# A nanobody against a DUF211 domain-containing protein

The target is a DUF211 domain-containing protein from the TACK group, and the binder is a nanobody of 113 residues. Numbering runs sequentially along each chain rather than following an antibody scheme.

Target sequence: MVEVSKISIRRLVLDTLKPREASLIELTKALCEVPGIDEVDTVVTEVDARTETVKVTIRGPDIDYEAAVKIINDHGTVIRSVDEVNVYKTSKPK

Starting nanobody: DVQLVESGGGLVQPGGSLRLSCAASESTVSNQNWAWYRQGPGEQRELVAVIFTDDRTYYADSVKGRFTISRDNAKNMVYLLMSNLRPEDTAVYYCNRGFLFPWGQGTQVTVSS

Predicted structure:
Amino acid sequence: MVEVSKISIRRLVLDTLKPREASLIELTKALCEVPGIDEVDTVVTEVDARTETVKVTIRGPDIDYEAAVKIINDHGTVIRSVDEVNVYKTSKPK
Amino acid sequence: DVQLVESGGGLVQPGGSLRLSCAASESTVSNQNWAWYRQGPGEQRELVAVIFTDDRTYYADSVKGRFTISRDNAKNMVYLLMSNLRPEDTAVYYCNRGFLFPWGQGTQVTVSS
Repeated sequence: MVEVSKISIRRLVLDTLKPREASLIELTKALCEVPGIDEVDTVVTEVDARTETVKVTIRGPDIDYEAAVKIINDHGTVIRSVDEVNVYKTSKPK
Repeated sequence: DVQLVESGGGLVQPGGSLRLSCAASESTVSNQNWAWYRQGPGEQRELVAVIFTDDRTYYADSVKGRFTISRDNAKNMVYLLMSNLRPEDTAVYYCNRGFLFPWGQGTQVTVSS
């Protein structure tokens, strides 16, 4: 009998830098469309002349980190750090 | 596995120039976004520059006007041309696909008189 377990990311908190002209709303919507993401919360924490620091919180049952990063980059935004990661393990066989 | 090899660092006087290079052995440079990050002594890692697949670029305020990120698709290389270097630019420099694992070893840049 084969025991299969999977470790999945349930929550990510990212510190990001966004140009002021890039749409916060469009970024947030695009992230939420990624399979495995159920909820995205974006908060502007600092503002300067050309950029905004945005805290991005991503929640879902199986977050694809690489897909999320691609969406962020495609919307002119860059990650400065990964500030929080929450993972969980399921023992359900497929 | 993607291997990231940064090179081109060294010791340079203030006002000098260096060109950093990044080779990615299992990734096509033209298909991905690329960034340079740096970490100075006792400092947190900071984003320096980004080049996107459509060649738009982005620079941290601390380096804007002095640094230029570029890529050479024929050689599959990413570069950071650093001009008018200051002591504050002293750091280990890393290239990355926009904060994705793995990280390379980095290349040391030291600016001192």

All structures and substitution effects described here are computed rather than measured.

The starting nanobody spans helical, strand and loop surfaces. From CDR3, Leu100 rests on the target's helical Tyr65, Glu66 and Val69, while Phe99 lies along the target strand from Ile79 to Val82. Asn33 of CDR1 meets target Asn73. In CDR2, Phe52 touches target Asn73 and Gly76, and Tyr58 covers target Leu17, Pro19 and Thr51. The binder's Leu47 and Val50 flank target Val78, and its framework Tyr37 hydrogen-bonds to the backbone of target Ile79. Framework Asp61 and Lys64 sit near like charges, target Asp48 and Arg50 respectively.

Each mutant is compared with the parent sequence, meaning the best design up to that point.

## 1. Asn33→Asp

Asn33, in CDR1, lies against target Asn73. Exchanging its amide for a carboxylate is predicted to be deleterious. Aspartate only grazes Asn73. Since the two side chains are nearly the same shape, the likely cost is a charge partly withdrawn from water with no partner to compensate.

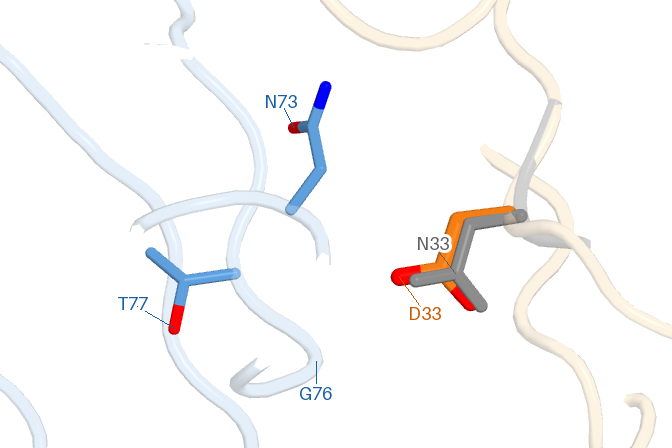
Asn33→Asp near target Asn73, Gly76 and Thr77, with the old binder laid onto the new pose, the old side chain gray, the new one orange and target residues blue. The close-ups each come from a single predicted structure, whose polar contacts are dashed; the discussion ignores those that don't recur across predictions.

## 2. Asn33→Lys and Phe52→Gln

Both original residues touch target Asn73, and Phe52 of CDR2 also reaches target Gly76. The mutant scores far below the parent sequence, and no binding arrangement can be modelled reliably. Either the long, charged lysine or the loss of the aromatic ring could be responsible.

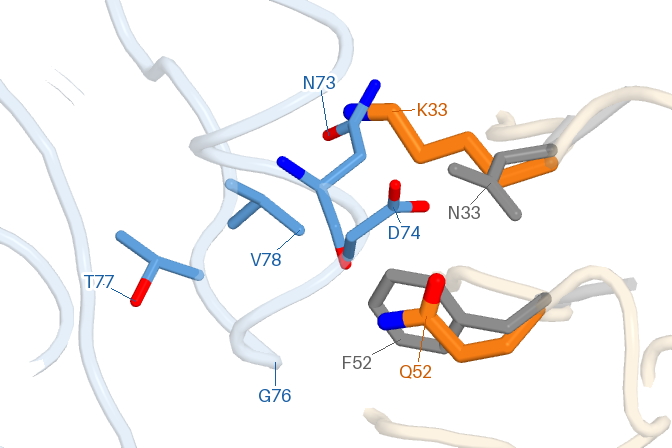
Asn33→Lys and Phe52→Gln, laid onto the earlier pose, with target Asn73, Asp74, Gly76, Thr77 and Val78.

## 3. Phe52→Ile and Gly98→Arg

Phe52 covers target Asn73 and Gly76, while Gly98 in CDR3 skims target Val69, Asn73 and Ile79. The calculation strongly disfavors the pair and leaves the nanobody's placement uncertain. Arginine may be hard to accommodate where there was no side chain, though its effect cannot be separated from that of isoleucine.

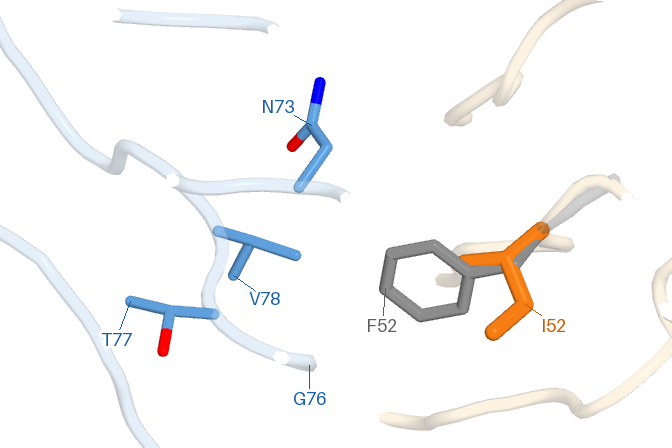
Phe52→Ile, laid onto the earlier pose, with target Asn73, Gly76, Thr77 and Val78.

## 4. Asn33→Arg

Arginine alone now replaces the asparagine facing target Asn73. This mutant ranks far lower and yields no dependable model of the complex. A long cationic side chain seems poorly suited to the site, which suggests that lysine contributed to the result for mutant 2.

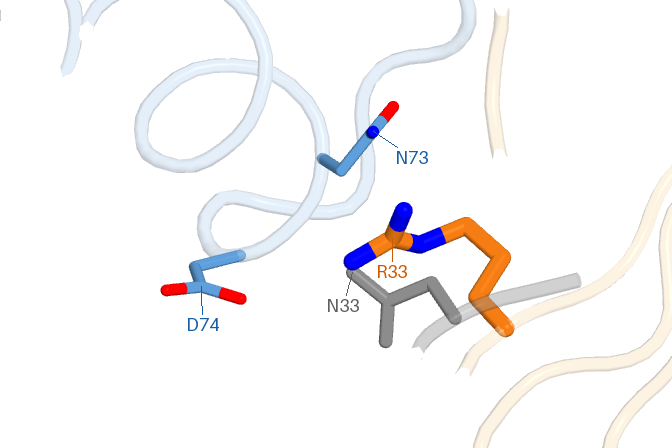
Asn33→Arg with target Asn73 and Asp74.

## 5. Arg56→Ser and Gly98→His

Arg56 in CDR2 brushes target Gly76, and Gly98 lightly contacts target Val69, Asn73 and Ile79. Together the substitutions are predicted to be neutral, so neither is kept.

The nanobody shifts. His98 lies against target Asn73 and hydrogen-bonds to it through both backbone and side chain, while Ser56 meets target Arg50. Asn33 gains a hydrogen bond to the backbone of target Gly76, but Phe52 leaves that glycine and Phe99 leaves target Arg80. Gains and losses apparently cancel.

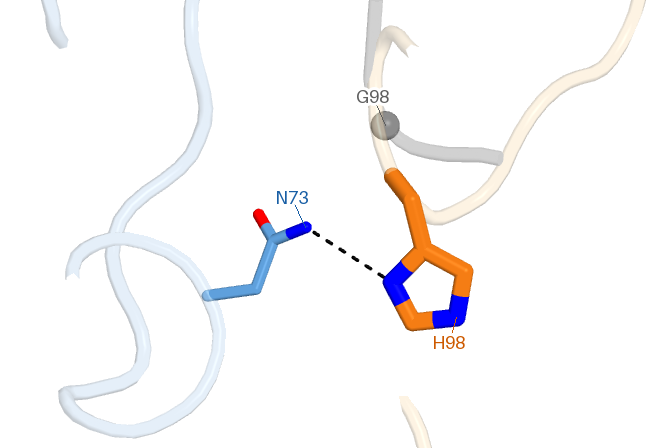
Gly98→His with target Asn73.

## 6. Phe52→Met and Phe99→Ser

Phe52 contacts target Asn73 and Gly76. Phe99, in CDR3, lines the target strand from Ile79 to Val82 and makes a backbone hydrogen bond to target Tyr65. Replacing both rings is predicted to diminish binding.

Ser99 keeps the hydrogen bond but gives up the strand contacts. The nanobody moves, bringing Met52 onto target Leu17 and Pro19, and Leu47 off target Val78. A new backbone hydrogen bond between Gly98 and target Ile79 seems insufficient to offset the lost nonpolar surface.

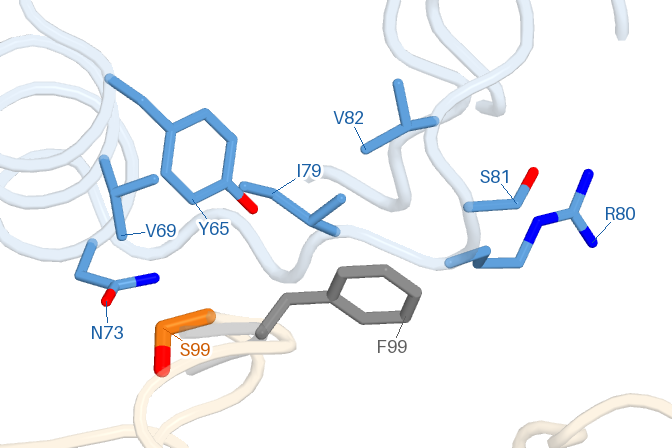
Phe99→Ser with target Tyr65, Val69, Asn73 and Ile79 through Val82.

## 7. Asn33→Trp

The small amide beside target Asn73 gives way to a large indole. The mutant ranks lower, and its position on the target is poorly defined. Tryptophan is uncharged, so bulk alone is probably a liability this close to the helix.

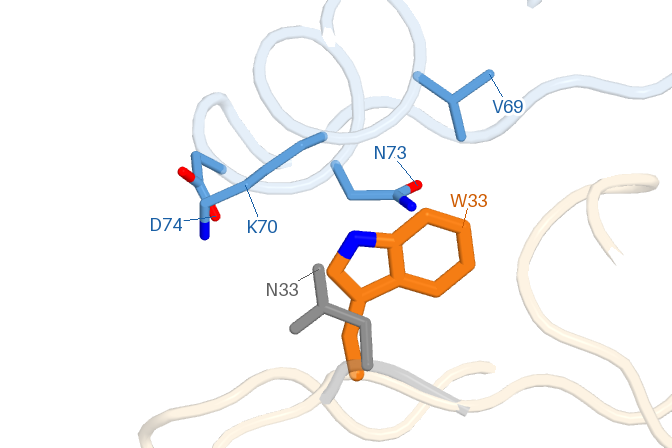
Asn33→Trp, laid onto the earlier pose, with target Val69, Lys70, Asn73 and Asp74.

## 8. Asn33→Thr

Threonine, short and branched, takes the place of the asparagine touching target Asn73. The substitution is predicted to boost binding greatly, and the mutant becomes the parent sequence.

Thr33 preserves the Asn73 contact, and Phe52 now also reaches target Thr77. Considered with aspartate, lysine, arginine and tryptophan, this suggests a site suited to a compact, uncharged residue. Threonine's preference for strand conformations may help too, since the modest change in contacts hardly explains so large a gain.

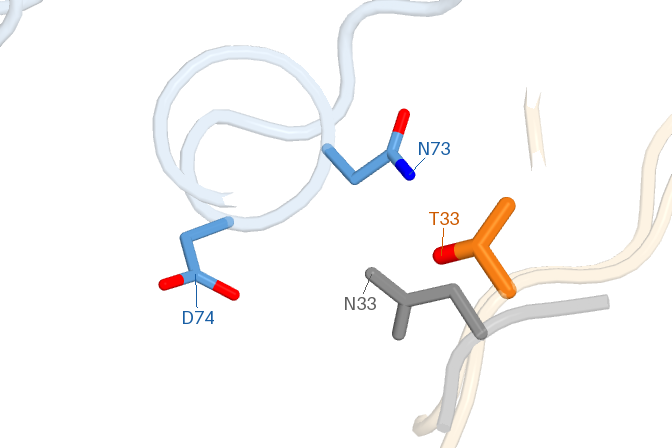
Asn33→Thr with target Asn73 and Asp74.

## 9. Phe99→Asn

Phe99 spreads its ring over target Ile79, Arg80, Ser81 and Val82. With asparagine there, the design scores far below the parent sequence.

The backbone hydrogen bond to target Tyr65 survives, but Asn99 contacts target Tyr65 and Val69 instead of the strand. Its neighbors suffer as well: Leu100 loses target Glu66 and Val69, and Phe101 loses target Tyr65. As with serine, a small polar residue fails to cover the strand, and the ring probably also helps position the rest of CDR3.

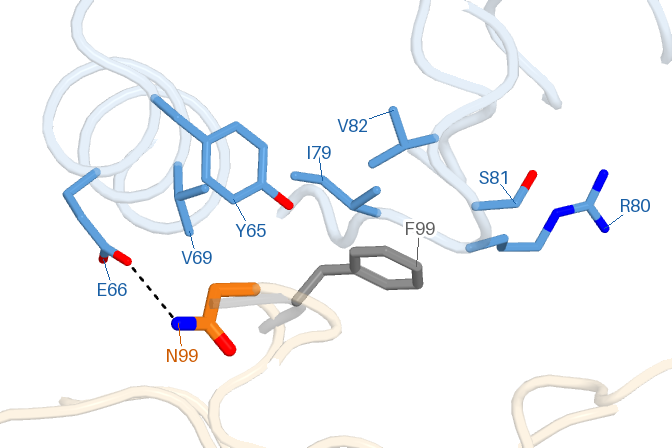
Phe99→Asn with target Tyr65, Glu66, Val69 and Ile79 through Val82.

## 10. Asp54→Asn and Phe101→Pro

Asp54 in CDR2 has no lasting contact with the target, while Phe101 in CDR3 leans on target Tyr65. The calculation favors this pair, and both substitutions join Thr33 in the parent sequence.

Asn54 likewise makes no stable contact, and Pro101 still meets Tyr65. Proline may stiffen the loop, or removing a negative charge may help at a distance. The contacts do not distinguish these possibilities, and neither substitution can be credited alone.

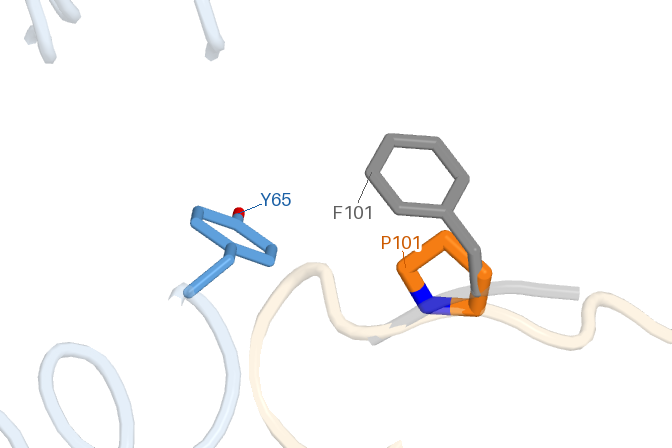
Phe101→Pro with target Tyr65.

## 11. Arg97→Thr

Arg97, in CDR3, makes only glancing contact with target Glu66, Val69 and Asn73. Shortening it to threonine is predicted to be strongly deleterious.

Thr97 still grazes Val69 and Asn73 but no longer reaches Glu66, and framework Tyr37 loses a contact with target Arg80. These small changes do not account for the drop. Arginine may support the loop's shape or complement the nearby glutamate.

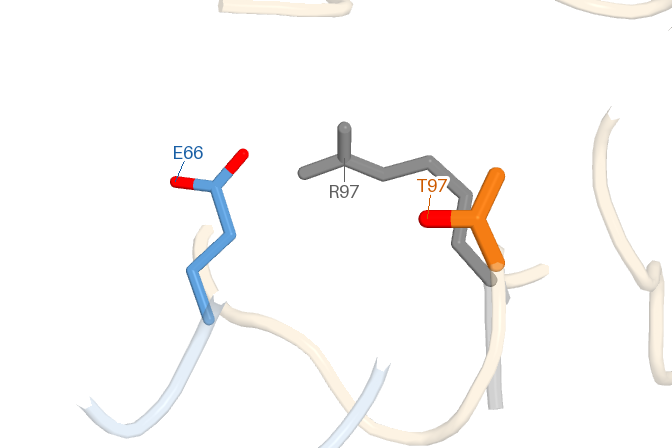
Arg97→Thr with target Glu66.

## 12. Arg97→Lys and Pro101→Tyr

Arg97 skirts target Glu66, Val69 and Asn73, and Pro101 sits against target Tyr65. The double mutant ranks far lower.

Lys97 brings its charge close to target Lys70, while Tyr101 finds no consistent partner. Tyr58 also trades target Pro19 for Leu17. Repulsion and the lost Tyr65 contact are both plausible causes, so preserving a positive charge at position 97 is no guarantee of preserving the interface.

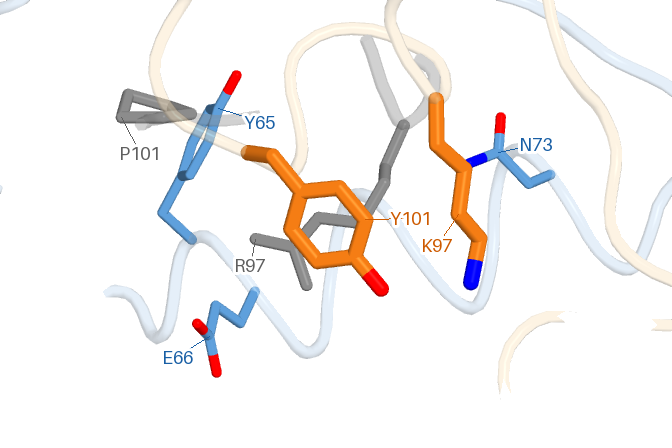
Arg97→Lys and Pro101→Tyr with target Tyr65, Glu66 and Asn73.

## 13. Leu100→Phe

Leu100 in CDR3 nestles against Tyr65, Glu66 and Val69 on the target helix. Phenylalanine is heavily disfavored by the calculation. It touches the same residues, and the only reported loss is between Tyr37 and target Arg80. The contacts leave the penalty largely unexplained, but a broad, flat ring may fit the helix less well than a branched aliphatic group.

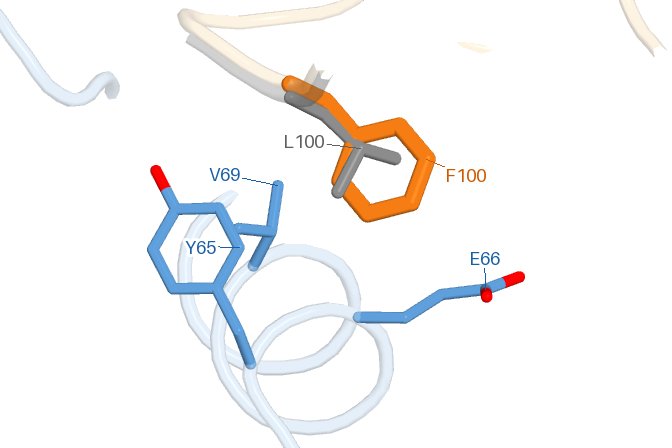
Leu100→Phe with target Tyr65, Glu66 and Val69.

## 14. Tyr58→Trp

In the parent sequence, Tyr58 of CDR2 rests on target Pro19 and Thr51. Enlarging the ring is predicted to diminish binding sharply. Trp58 contacts target Leu17 instead, and Phe52 loses target Thr77. The indole probably cannot occupy the tyrosine's place and disturbs its neighbor in settling elsewhere.

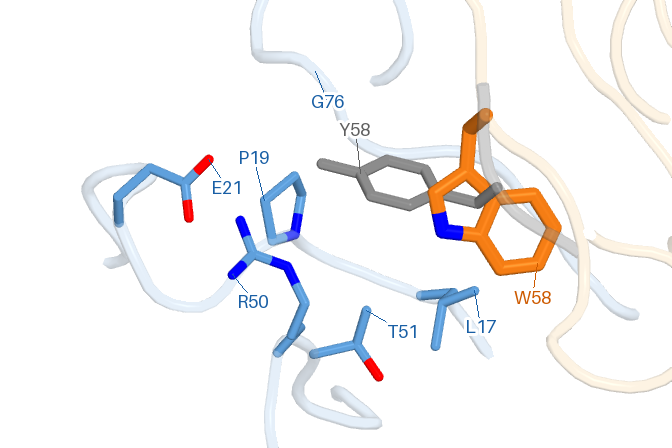
Tyr58→Trp with target Leu17, Pro19, Glu21, Arg50, Thr51 and Gly76.

## 15. Phe52→Ile and Thr57→Lys

Phe52 now spans target Gly76, Thr77 and Val78, while Thr57, also in CDR2, just reaches target Arg50. This mutant scores below the parent sequence. Ile52 retains only Gly76, and Lys57 remains at the fringe of Arg50. Reduced coverage by isoleucine is a likely cause, although an added positive charge near the arginine could contribute.

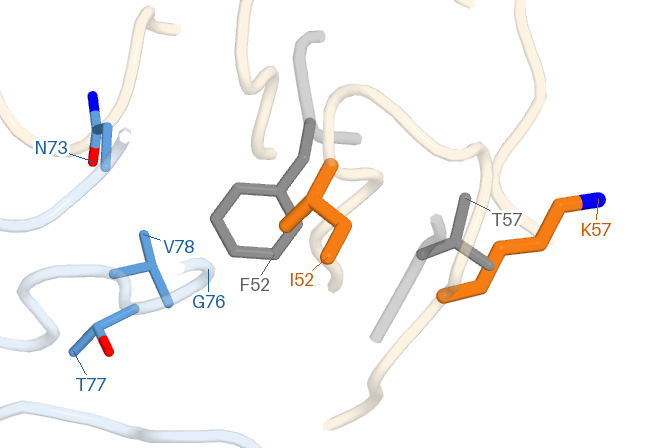
Phe52→Ile and Thr57→Lys with target Asn73, Gly76, Thr77 and Val78.

## 16. Phe52→Tyr and Arg56→Met

Phe52 lies over target Gly76 through Val78. Arg56, in the current parent sequence, forms a salt bridge with target Glu21 while also sitting near target Arg50. The pair is predicted to be highly deleterious.

Tyr52 hydrogen-bonds to the backbone of target Leu17 and touches target Pro19 and Gly76, but leaves Thr77 and Val78. Met56 also meets Pro19, which Tyr58 relinquishes for Leu17. The new hydrogen bond apparently cannot repay the lost salt bridge and rearranged packing.

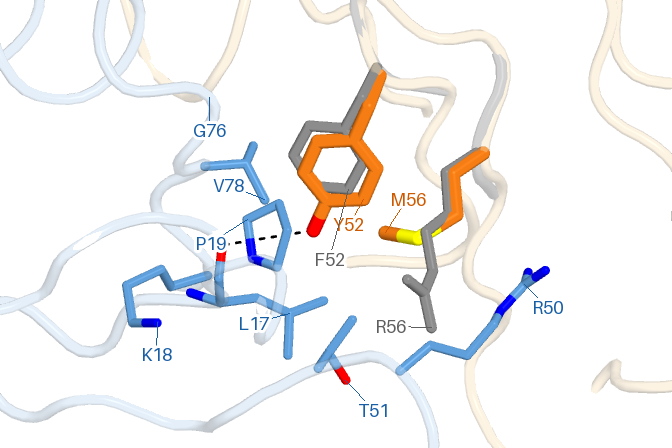
Phe52→Tyr and Arg56→Met, with the old binder laid onto the new pose, near target Leu17, Lys18, Pro19, Arg50, Thr51, Gly76 and Val78.

## The resulting design

The best design overall is mutant 10, carrying Asn33→Thr, Asp54→Asn and Phe101→Pro. It ranks far higher than the starting nanobody, and its interface is predicted with confidence.

Final nanobody: DVQLVESGGGLVQPGGSLRLSCAASESTVSNQTWAWYRQGPGEQRELVAVIFTNDRTYYADSVKGRFTISRDNAKNMVYLLMSNLRPEDTAVYYCNRGFLPPWGQGTQVTVSS

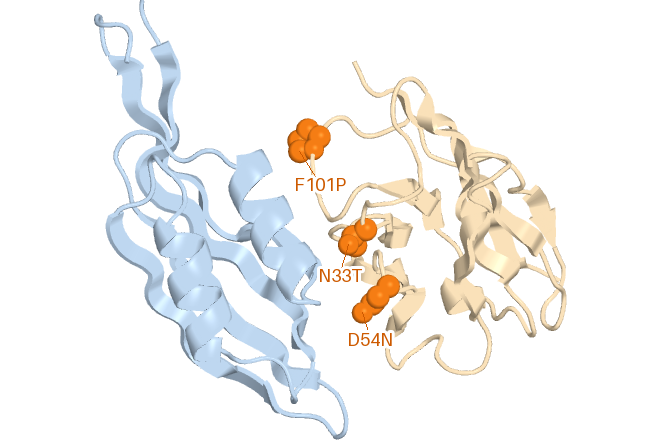
The whole final complex, with the target pale blue, the binder pale orange and side chains that differ from the start as orange spheres.

## What the target asks of a binder

The predictions favor a compact, uncharged residue at binder position 33, with threonine the best tested against target Asn73. In CDR3 they favor Phe99 along the target strand from Ile79 to Val82, Leu100 on the helix at target Tyr65, Glu66 and Val69, and Arg97 despite its light contacts. Pro101 and Asn54 are supported only as a pair.

In CDR2, the favored arrangement puts Tyr58 on target Pro19 and Thr51, Phe52 over target Gly76 through Val78, and Arg56 beside target Glu21. The case for the last two is less direct, since neither is changed alone. The binder's Tyr37, Leu47 and Val50 complete the modelled interface along target Val78 through Arg80, but are untested.

The calculations argue against charge or bulk at binder position 33, small polar residues at 99, and larger rings at 58 and 100. On this surface they reward close steric fit more consistently than added size or extra hydrogen bonds.